# Fitting a Nanobody to a Helix and a Strand on Pyridoxal 4-Dehydrogenase

## The chemical problem

Pyridoxal 4-dehydrogenase from Enterobacterales, an enzyme that oxidizes a form of vitamin B6, presents a mixed surface at this site. Hydrophobic side chains from a helix and neighboring strands form a greasy center, while arginines, asparagines and a glutamine supply polar and charged groups around it. A binder must fill the first without burying unpaired charge, and satisfy the second without losing its fit. The binder here is a nanobody, a single antibody domain that makes contact through three loops (CDR1, CDR2 and CDR3) and part of its framework. Every structure and every effect on binding described below was computed by a model, and none was measured.

Target sequence, which may be one domain of the enzyme: MSGLLAGKRIVVTGAARGLGRSFAAAVAQAGASVVMCDILAEELQDSAASLREQGAQVEAQVIDLASPQSITAAFSAIAKGGAIDGLVNNRRDGNRCRWQNHDGIRH

Starting nanobody sequence, the first baseline: EVQLVESGGGLVQTGGSLRLSCTASGSISNFLAMGWYRQVPGTQYELVAGITSAGSLDYEDSVKGRFTISRDNAKNTLYLQMNSLKPEDTGMYYCAGLSVRSLEISWGQGTQVTVSS

In silico complex, binder last:
């Protein structure tokens, strides 16, 4: 699996802890650059720093899912950083952003 | 979509052991990562243990040294060996996997683990 996502840029939501953090690590290990997204700003930065120490190419983007303005601003910032090749939407209970309907995901 | 089915939950006394299994309807070698999550009803999901296709392991601090994640690609099964169980380990345990092709997450329906004092 190493290198399968080389040159890809993947957004992972819910990435500050738990499954999303583990998936961000796995996506990075496959050669991707990862945009880690979560509302938990401090934990997100800590997790991003930890993955960088392991050699991952990651960036952090805080999103407040209760704010449409925050979602729009975060998505715009992510898109300005380059093409988005995929989305890992880490949600089960509806507390996370739905990314499938936003512009900026490469087709 | 690959379906995941958990089994092996049950009622056990403090200090006991259980082994959870998660059997996939297709090849688990197509997952970039797999893991076990748990939830006490009304709370958020907590990672228990994860394993990547490259073999990297991740454990929640409270389970390190007590739980072991492993997989058997030939049987398309992910395992969680749980030793030295505590009442705090009580919850619904879910298996999840991230498909490398679709970047979609498959979830099982869960298996209940109850640890009595």
């Amino acid at each position: 699996m190493s290198g399968l996502l080389a040159g890809k840029r993947i957004v992972v939501t819910g990435a500050a802890r738990g499954l999303g953090r583990s998936f961000a690590a796995a996506v990075a290990q496959a050669g991707a650059s990862v945009v880690m997204c979560d509302i938990l700003a401090e934990e997100l930065q800590d997790s991003a720093a930890s993955l960088r120490e392991q050699g991952a190419q990651v960036e952090a983007q805080v999103i407040d899912l209760a704010s449409p303005q925050s979602i729009t601003a975060a998505f715009s910032a992510i898109a300005k950083g380059g093409a988005i090749d995929g989305l890992v939407n880490n949600r089960r209970d509806g507390n996370r952003c739905r990314w499938q309907n936003h512009d900026g995901i490469r087709h | 979509e690959v379906q995941l089915v958990e089994s092996g939950g049950g009622l056990v006394q403090t200090g006991g052991s259980l082994r959870l299994s998660c059997t996939a309807s297709g090849s688990i070698s197509n997952f970039l990562a797999m893991g076990w999550y748990r939830q006490v009803p009304g709370t958020q999901y907590e990672l228990v243990a994860g394993i990547t296709s490259a073999g990297s392991l991740d454990y929640e601090d409270s389970v390190k040294g007590r739980f072991t994640i492993s997989r058997d690609n030939a049987k398309n099964t992910l395992y969680l060996q749980m030793n030295s169980l505590k009442p705090e380990d009580t919850g619904m345990y879910y298996c999840a996997g991230l498909s490398v092709r679709s970047l979609e997450i498959s979830w099982g329906q869960g298996t209940q683990v109850t640890v009595s004092s």

Residues are numbered sequentially along each chain. In the starting complex, the nanobody's L98, L103 and I105, all in CDR3, packed on the target's hydrophobic center: L98 on F23 and V88, L103 on I10, G86 and V88, and I105 on L19, F23, V88 and N90. From CDR1, L32 lay on the target's M1 and V27, and A33 on F23. CDR2 worked at the polar edge, where T52 and S56 hydrogen-bonded to the target's Q29 and D58 formed a salt bridge with R21. The framework residues Y45 and W107 covered R92.

## CDR2 at the polar edge

The first design carried S53T+S56Y, both in CDR2, and was predicted to be neutral, so the starting sequence remained the baseline. T53 kept the contact that S53 had made with the target's M1. At position 56, the serine's hydrogen bond to Q29 gave way to one from tyrosine to R21. One polar contact replaced another, which may be why the prediction hardly moved.

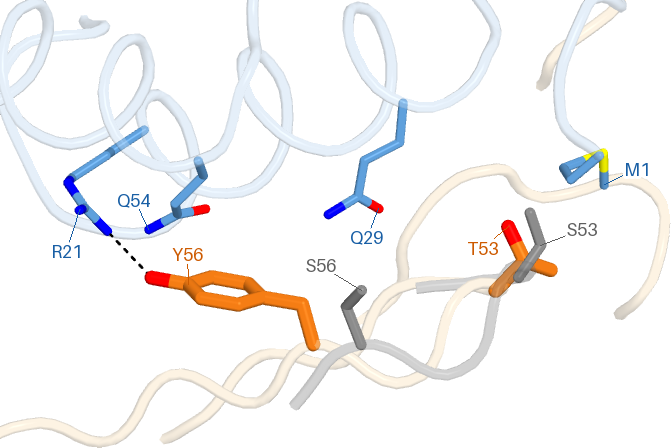
Close-up of S53T and S56Y near the target's M1, R21, Q29 and Q54, with old side chains in gray, new ones in orange and target residues in blue. Dashes in these pictures mark polar contacts in a single prediction; only those that persist from model to model count as bonds in the text.

## CDR3 over the hydrophobic center

The next design combined L98S+I105L in CDR3. It was expected to be a far weaker binder, and the baseline stood. Before the change, L98 packed on the target's F23 and V88, and I105 reached L19, F23, V88 and N90. Afterward the model could not place the nanobody with confidence, so no new contacts can be read. A likely contributor is the polar serine, a poor substitute for leucine against hydrophobic neighbors, but the two replacements were not separated.

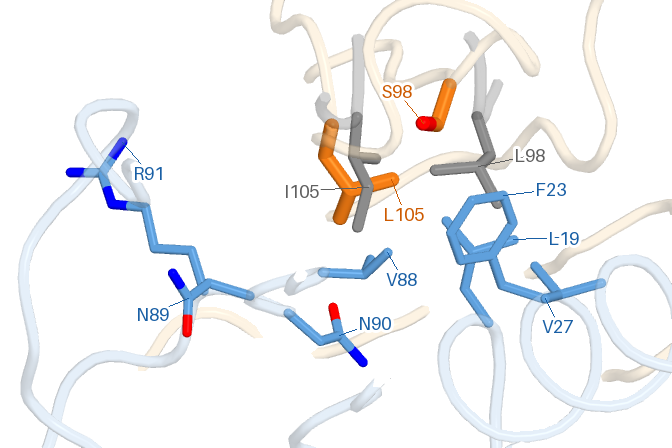
Close-up of L98S and I105L, with the target's L19, F23, V27, V88, N89, N90 and R91.

N30W+A33I+L98M changed two CDR1 positions and one in CDR3. The calculation strongly disfavored this design, which left the baseline unchanged. N30 had made no steady contact with the target, whereas A33 packed on F23, and L98 on F23 and V88. The binding position again became uncertain. Isoleucine is much bulkier than alanine, and crowding near F23 is one plausible cause among the three replacements.

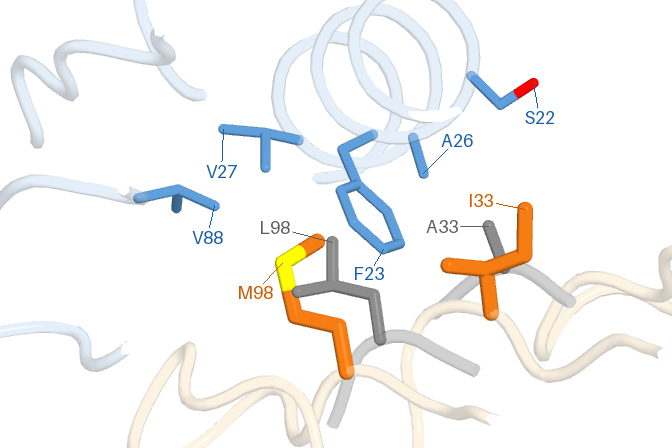
Close-up of A33I and L98M beside the target's S22, F23, A26, V27 and V88.

A single replacement, L103T, came next. It was predicted to diminish binding severely, and the baseline was kept. L103 had packed on the target's I10, G86 and V88; with threonine there, no reliable placement was found. Because nothing else changed, the predicted loss belongs to this position. Threonine is smaller and more polar than leucine, so it probably filled this hydrophobic patch less well.

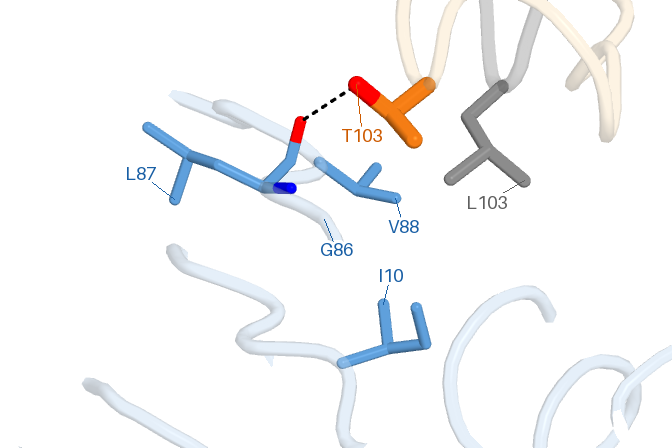
Close-up of L103T against the target's I10, G86, L87 and V88.

S29F+L32I+L98F touched both CDR1 and CDR3. The design was predicted to be highly deleterious and was not carried forward. In the baseline, S29 only grazed the target's M1, L32 packed on M1 and V27, and L98 on F23 and V88. The complex could not be modelled confidently after the change. All three new side chains were hydrophobic, which suggests that greasiness alone, without the right size and shape, was not enough.

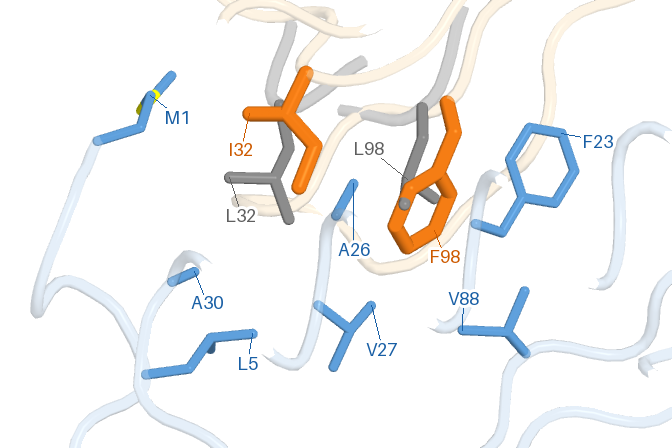
Close-up of L32I and L98F near the target's M1, L5, F23, A26, V27, A30 and V88.

## CDR1 along the helix

S29Y+A33G, both in CDR1, was favored by the calculation and became the new baseline. The contacts do not readily say why. Y29 made no steady contact with the target, and G33 merely brushed F23 and A26 where A33 had packed on F23. Elsewhere, the unchanged A54 in CDR2 now packed on the target's Q29. Glycine's small size may have eased the fit beside the helix, but the pair was tested together and neither replacement can take the credit.

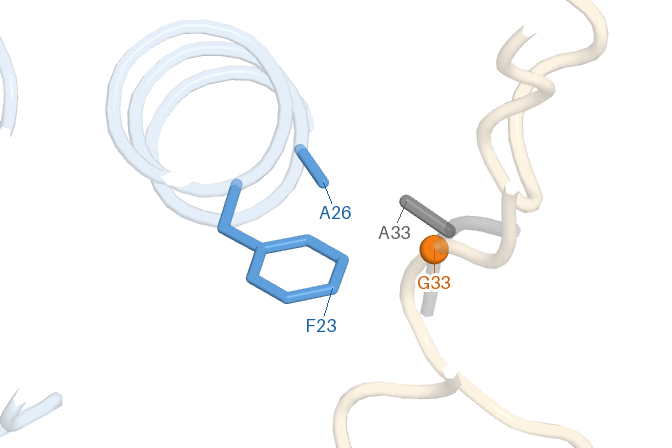
Close-up of A33G beside the target's F23 and A26.

With Y29 and G33 in place, A54P was made alone in CDR2. It was expected to make a much weaker binder, so the baseline held. A54 had packed on the target's Q29, and P54 made no steady contact. The whole binding position moved: T52 lost its packing on Q29, and I105 its packing on L19. L47 gained contact with L19, and W107 with R92, but these gains did not offset the predicted harm.

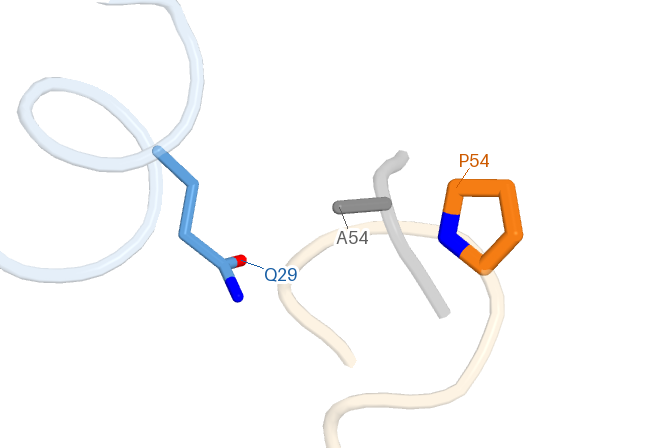
Close-up of A54P beside the target's Q29.

G35T, a single replacement in CDR1, was predicted to boost binding, and the design became the baseline. G35 had made no steady contact with the target, while T35 packed on L19 and F23. The nanobody shifted, and the exchange had costs: Y37 lost a hydrogen bond to the backbone of L19, and I105 no longer packed on L19, though L47 now did. The likeliest benefit is the added side chain, which gave glycine's empty position something to press against the helix.

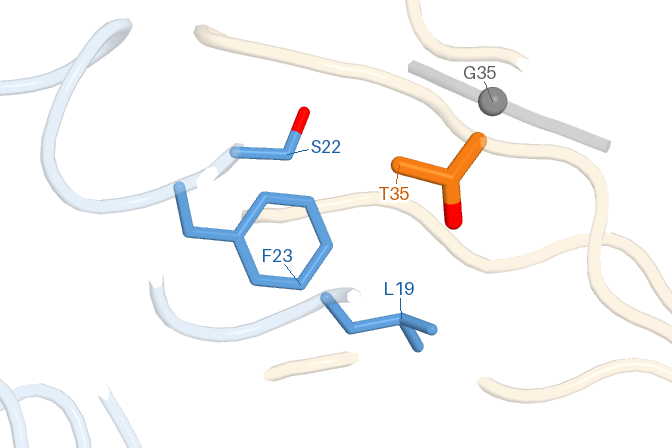
Close-up of G35T beside the target's L19, S22 and F23.

Y29W+S56R+A96D spread three replacements over the three CDRs. The calculation weighed heavily against the design, and the baseline stayed. Y29 had touched the target's M1 only lightly, S56 had hydrogen-bonded to Q29, and A96 had sat lightly against L19 and F23. No trustworthy binding position emerged with the new residues. Aspartate would bring a negative charge toward hydrophobic neighbors, a probable liability, though the design cannot show which replacement did the damage.

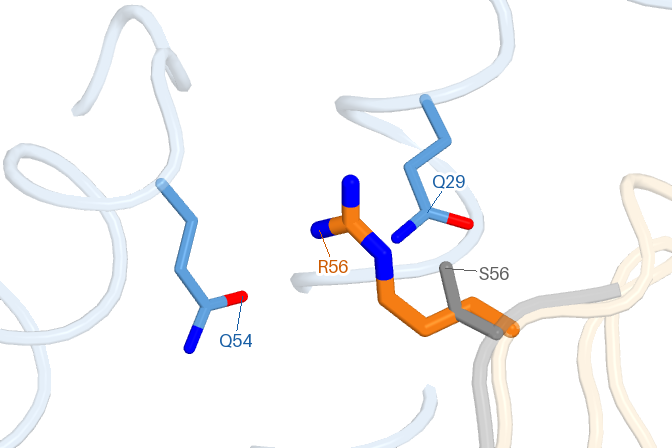
Close-up of S56R, laid onto the earlier design's pose, near the target's Q29 and Q54.

## CDR2 and CDR1 on a shifted interface

Y29S+A54P+S99R returned position 29 to its original serine, put proline at 54 again, and placed an arginine in CDR3. The design was predicted to stabilize the complex and became the baseline. This time P54 packed on the target's Q29, as A54 had. Neither S29 nor R99 made a steady contact. Proline at 54 had looked harmful before T35 was present, so its effect probably depends on its surroundings. The contacts do not explain the gain, and the three replacements share it.

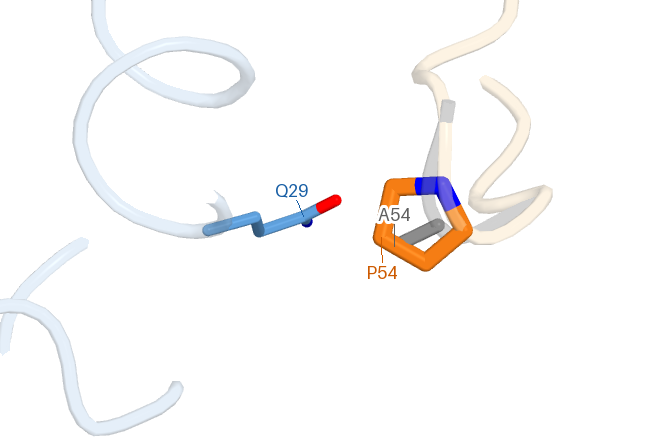
Close-up of A54P beside the target's Q29, in the combined design.

T35I+V100S followed, one replacement in CDR1 and one in CDR3. It was predicted to destabilize the complex, and the baseline was retained. At first sight the contacts had improved: I35 packed on L19 as well as F23, and S100 on M1, where V100 had only skimmed L4. But L47 lost its packing on L19, and I105 lost V88 and N90. The bulkier isoleucine may have gained its own contact at the expense of its neighbors, though V100S could also have contributed.

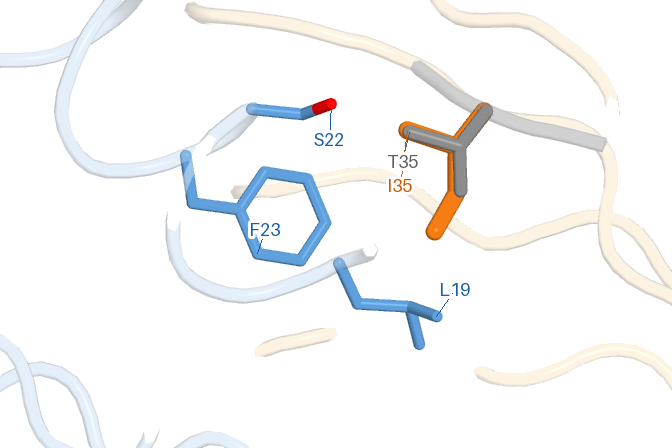
Close-up of T35I beside the target's L19, S22 and F23.

L32F+S56A+L103F was expected to bind far more weakly, and the baseline remained. Yet F32 spread over the target's M1, L4, L5, A26, V27 and A30, where L32 had packed on V27 alone, and F103 added L5 to the I10, G86 and V88 already covered by L103. The recorded loss was at S56, whose hydrogen bond to Q29 became a faint touch from alanine. That loss may matter, but it hardly accounts for so large a predicted drop.

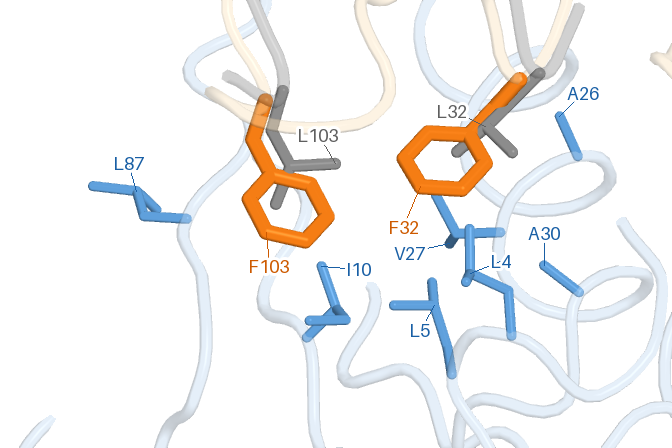
Close-up of L32F and L103F among the target's L4, L5, I10, A26, V27, A30 and L87.

S56L tested position 56 by itself and was predicted to be deleterious, though less severely than the preceding design. The baseline did not change. Leucine still packed on the target's Q29 but gave up serine's hydrogen bond, and the neighboring P54 lost its own packing on Q29. A hydrophobic side chain probably suits this polar partner less well than serine does.

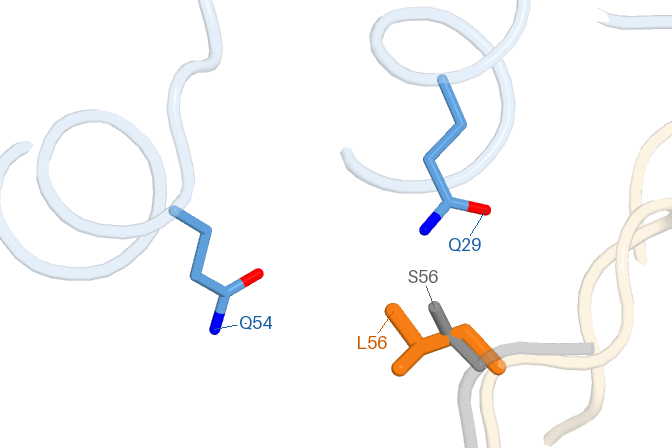
Close-up of S56L near the target's Q29 and Q54.

## Small residues and anchors in the three loops

A96G removed a single methyl group from CDR3. The design was heavily disfavored by the calculation, leaving the baseline as it was. A96 had only lightly touched the target's L19 and F23, and G96 made no steady contact. The smaller residue lost that touch, but so slight a contact does not explain the size of the predicted loss.

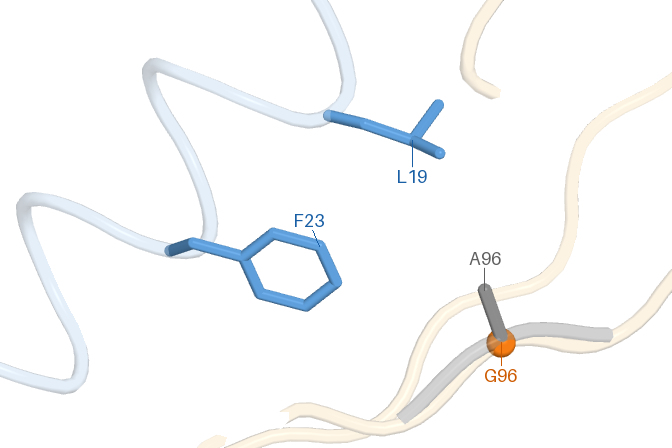
Close-up of A96G near the target's L19 and F23.

G33A+T35G+I105T restored the original residues at two CDR1 positions and altered a CDR3 anchor. It was predicted to weaken binding greatly, and the baseline was kept. A33 packed on the target's F23, but G35 lost the contact that T35 had made there, and T105 held only F23 where I105 had also covered V88 and N90. The nanobody shifted, and CDR2 lost contact with A26 and Q29, including the hydrogen bond from S56. Y94 gained packing on R92. Threonine's smaller hydrophobic surface at 105 may have contributed, but the effects were not isolated.

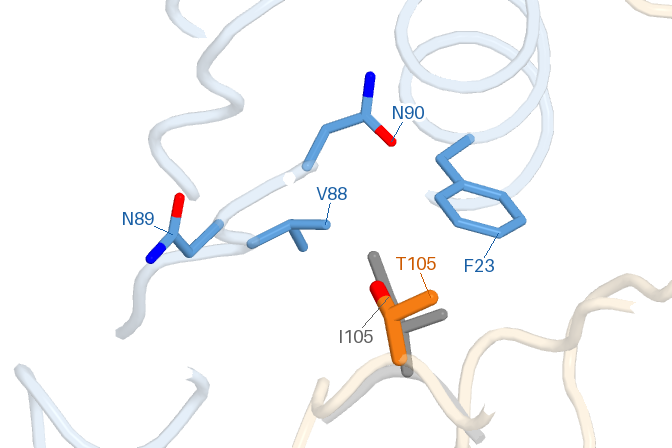
Close-up of I105T near the target's F23, V88, N89 and N90.

L32P+D58T paired CDR1 with CDR2. This design, too, was predicted to diminish binding by a large margin and was set aside. P32 packed on the target's A26 instead of V27, and V100 gained a contact with L5. D58, which by now only lightly touched R21, became a threonine with no steady contact. Removing a negative charge near an arginine is a plausible cost, but the change at 32 may matter as much or more.

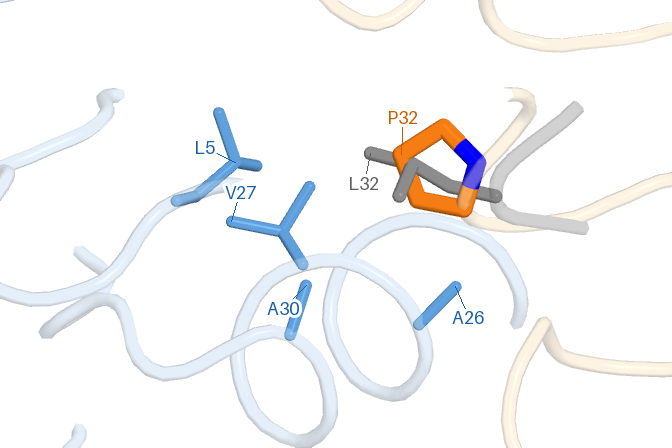
Close-up of L32P near the target's L5, A26, V27 and A30.

L32F+L98I joined a CDR1 replacement to one in CDR3. The calculation found it strongly unfavorable, and the baseline was unchanged. L32 had packed on the target's V27, and L98 on F23 and V88; the altered nanobody could not be positioned reliably. Both new residues were hydrophobic, so a mismatch in size or shape is a more likely problem than polarity.

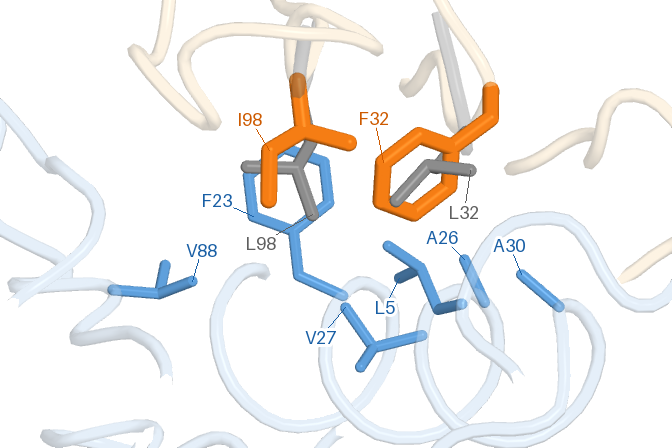
Close-up of L32F and L98I near the target's L5, F23, A26, V27, A30 and V88.

## The best design and what this target wants

The best design was the one that introduced Y29S+A54P+S99R. It differs from the starting nanobody by A33G, G35T, A54P and S99R, and is predicted to be a far stronger binder than the start.

Final nanobody sequence: EVQLVESGGGLVQTGGSLRLSCTASGSISNFLGMTWYRQVPGTQYELVAGITSPGSLDYEDSVKGRFTISRDNAKNTLYLQMNSLKPEDTGMYYCAGLRVRSLEISWGQGTQVTVSS

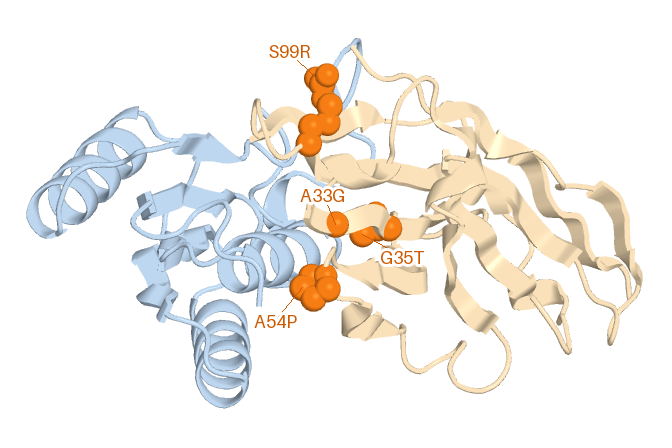
The whole final complex, with the target in pale blue, the binder in pale orange, and the side chains that differ from the start as orange spheres.

The predictions favor a hydrophobic CDR3 core closely matched to the target's F23, V88, I10 and G86. L103 has the clearest support, since threonine alone was predicted to be very harmful there. Keeping L98 and I105 is also favored: every design that changed either fared far worse, though always with other replacements present. The same caution applies to L32 over V27, where isoleucine, phenylalanine and proline all appeared in poorly ranked combinations. At 96, alanine is favored over glycine, and aspartate appeared only in a combination that fared badly.

Along the helix, threonine at 35 is favored over glycine, as a single replacement showed; isoleucine looked worse, but only alongside V100S. Glycine at 33 belongs to the best design, though its own contribution is unknown.

At the polar edge, position 56 wants a side chain that can hydrogen-bond. Serine reached Q29, and tyrosine appeared tolerable in the starting context by reaching R21, while leucine alone was predicted to be worse. D58 is best left in place near R21, with the reservation that its replacement was tested only beside L32P. Proline at 54 should be judged in context, because it looked harmful in one baseline and was part of a predicted gain in another. R99 has no steady contact to explain any benefit.

What to avoid, then, is polar or poorly fitting side chains in the hydrophobic core, and greasy ones facing Q29. More contact is not a sufficient guide either: a larger residue can touch more of this target and still be predicted to bind it less well.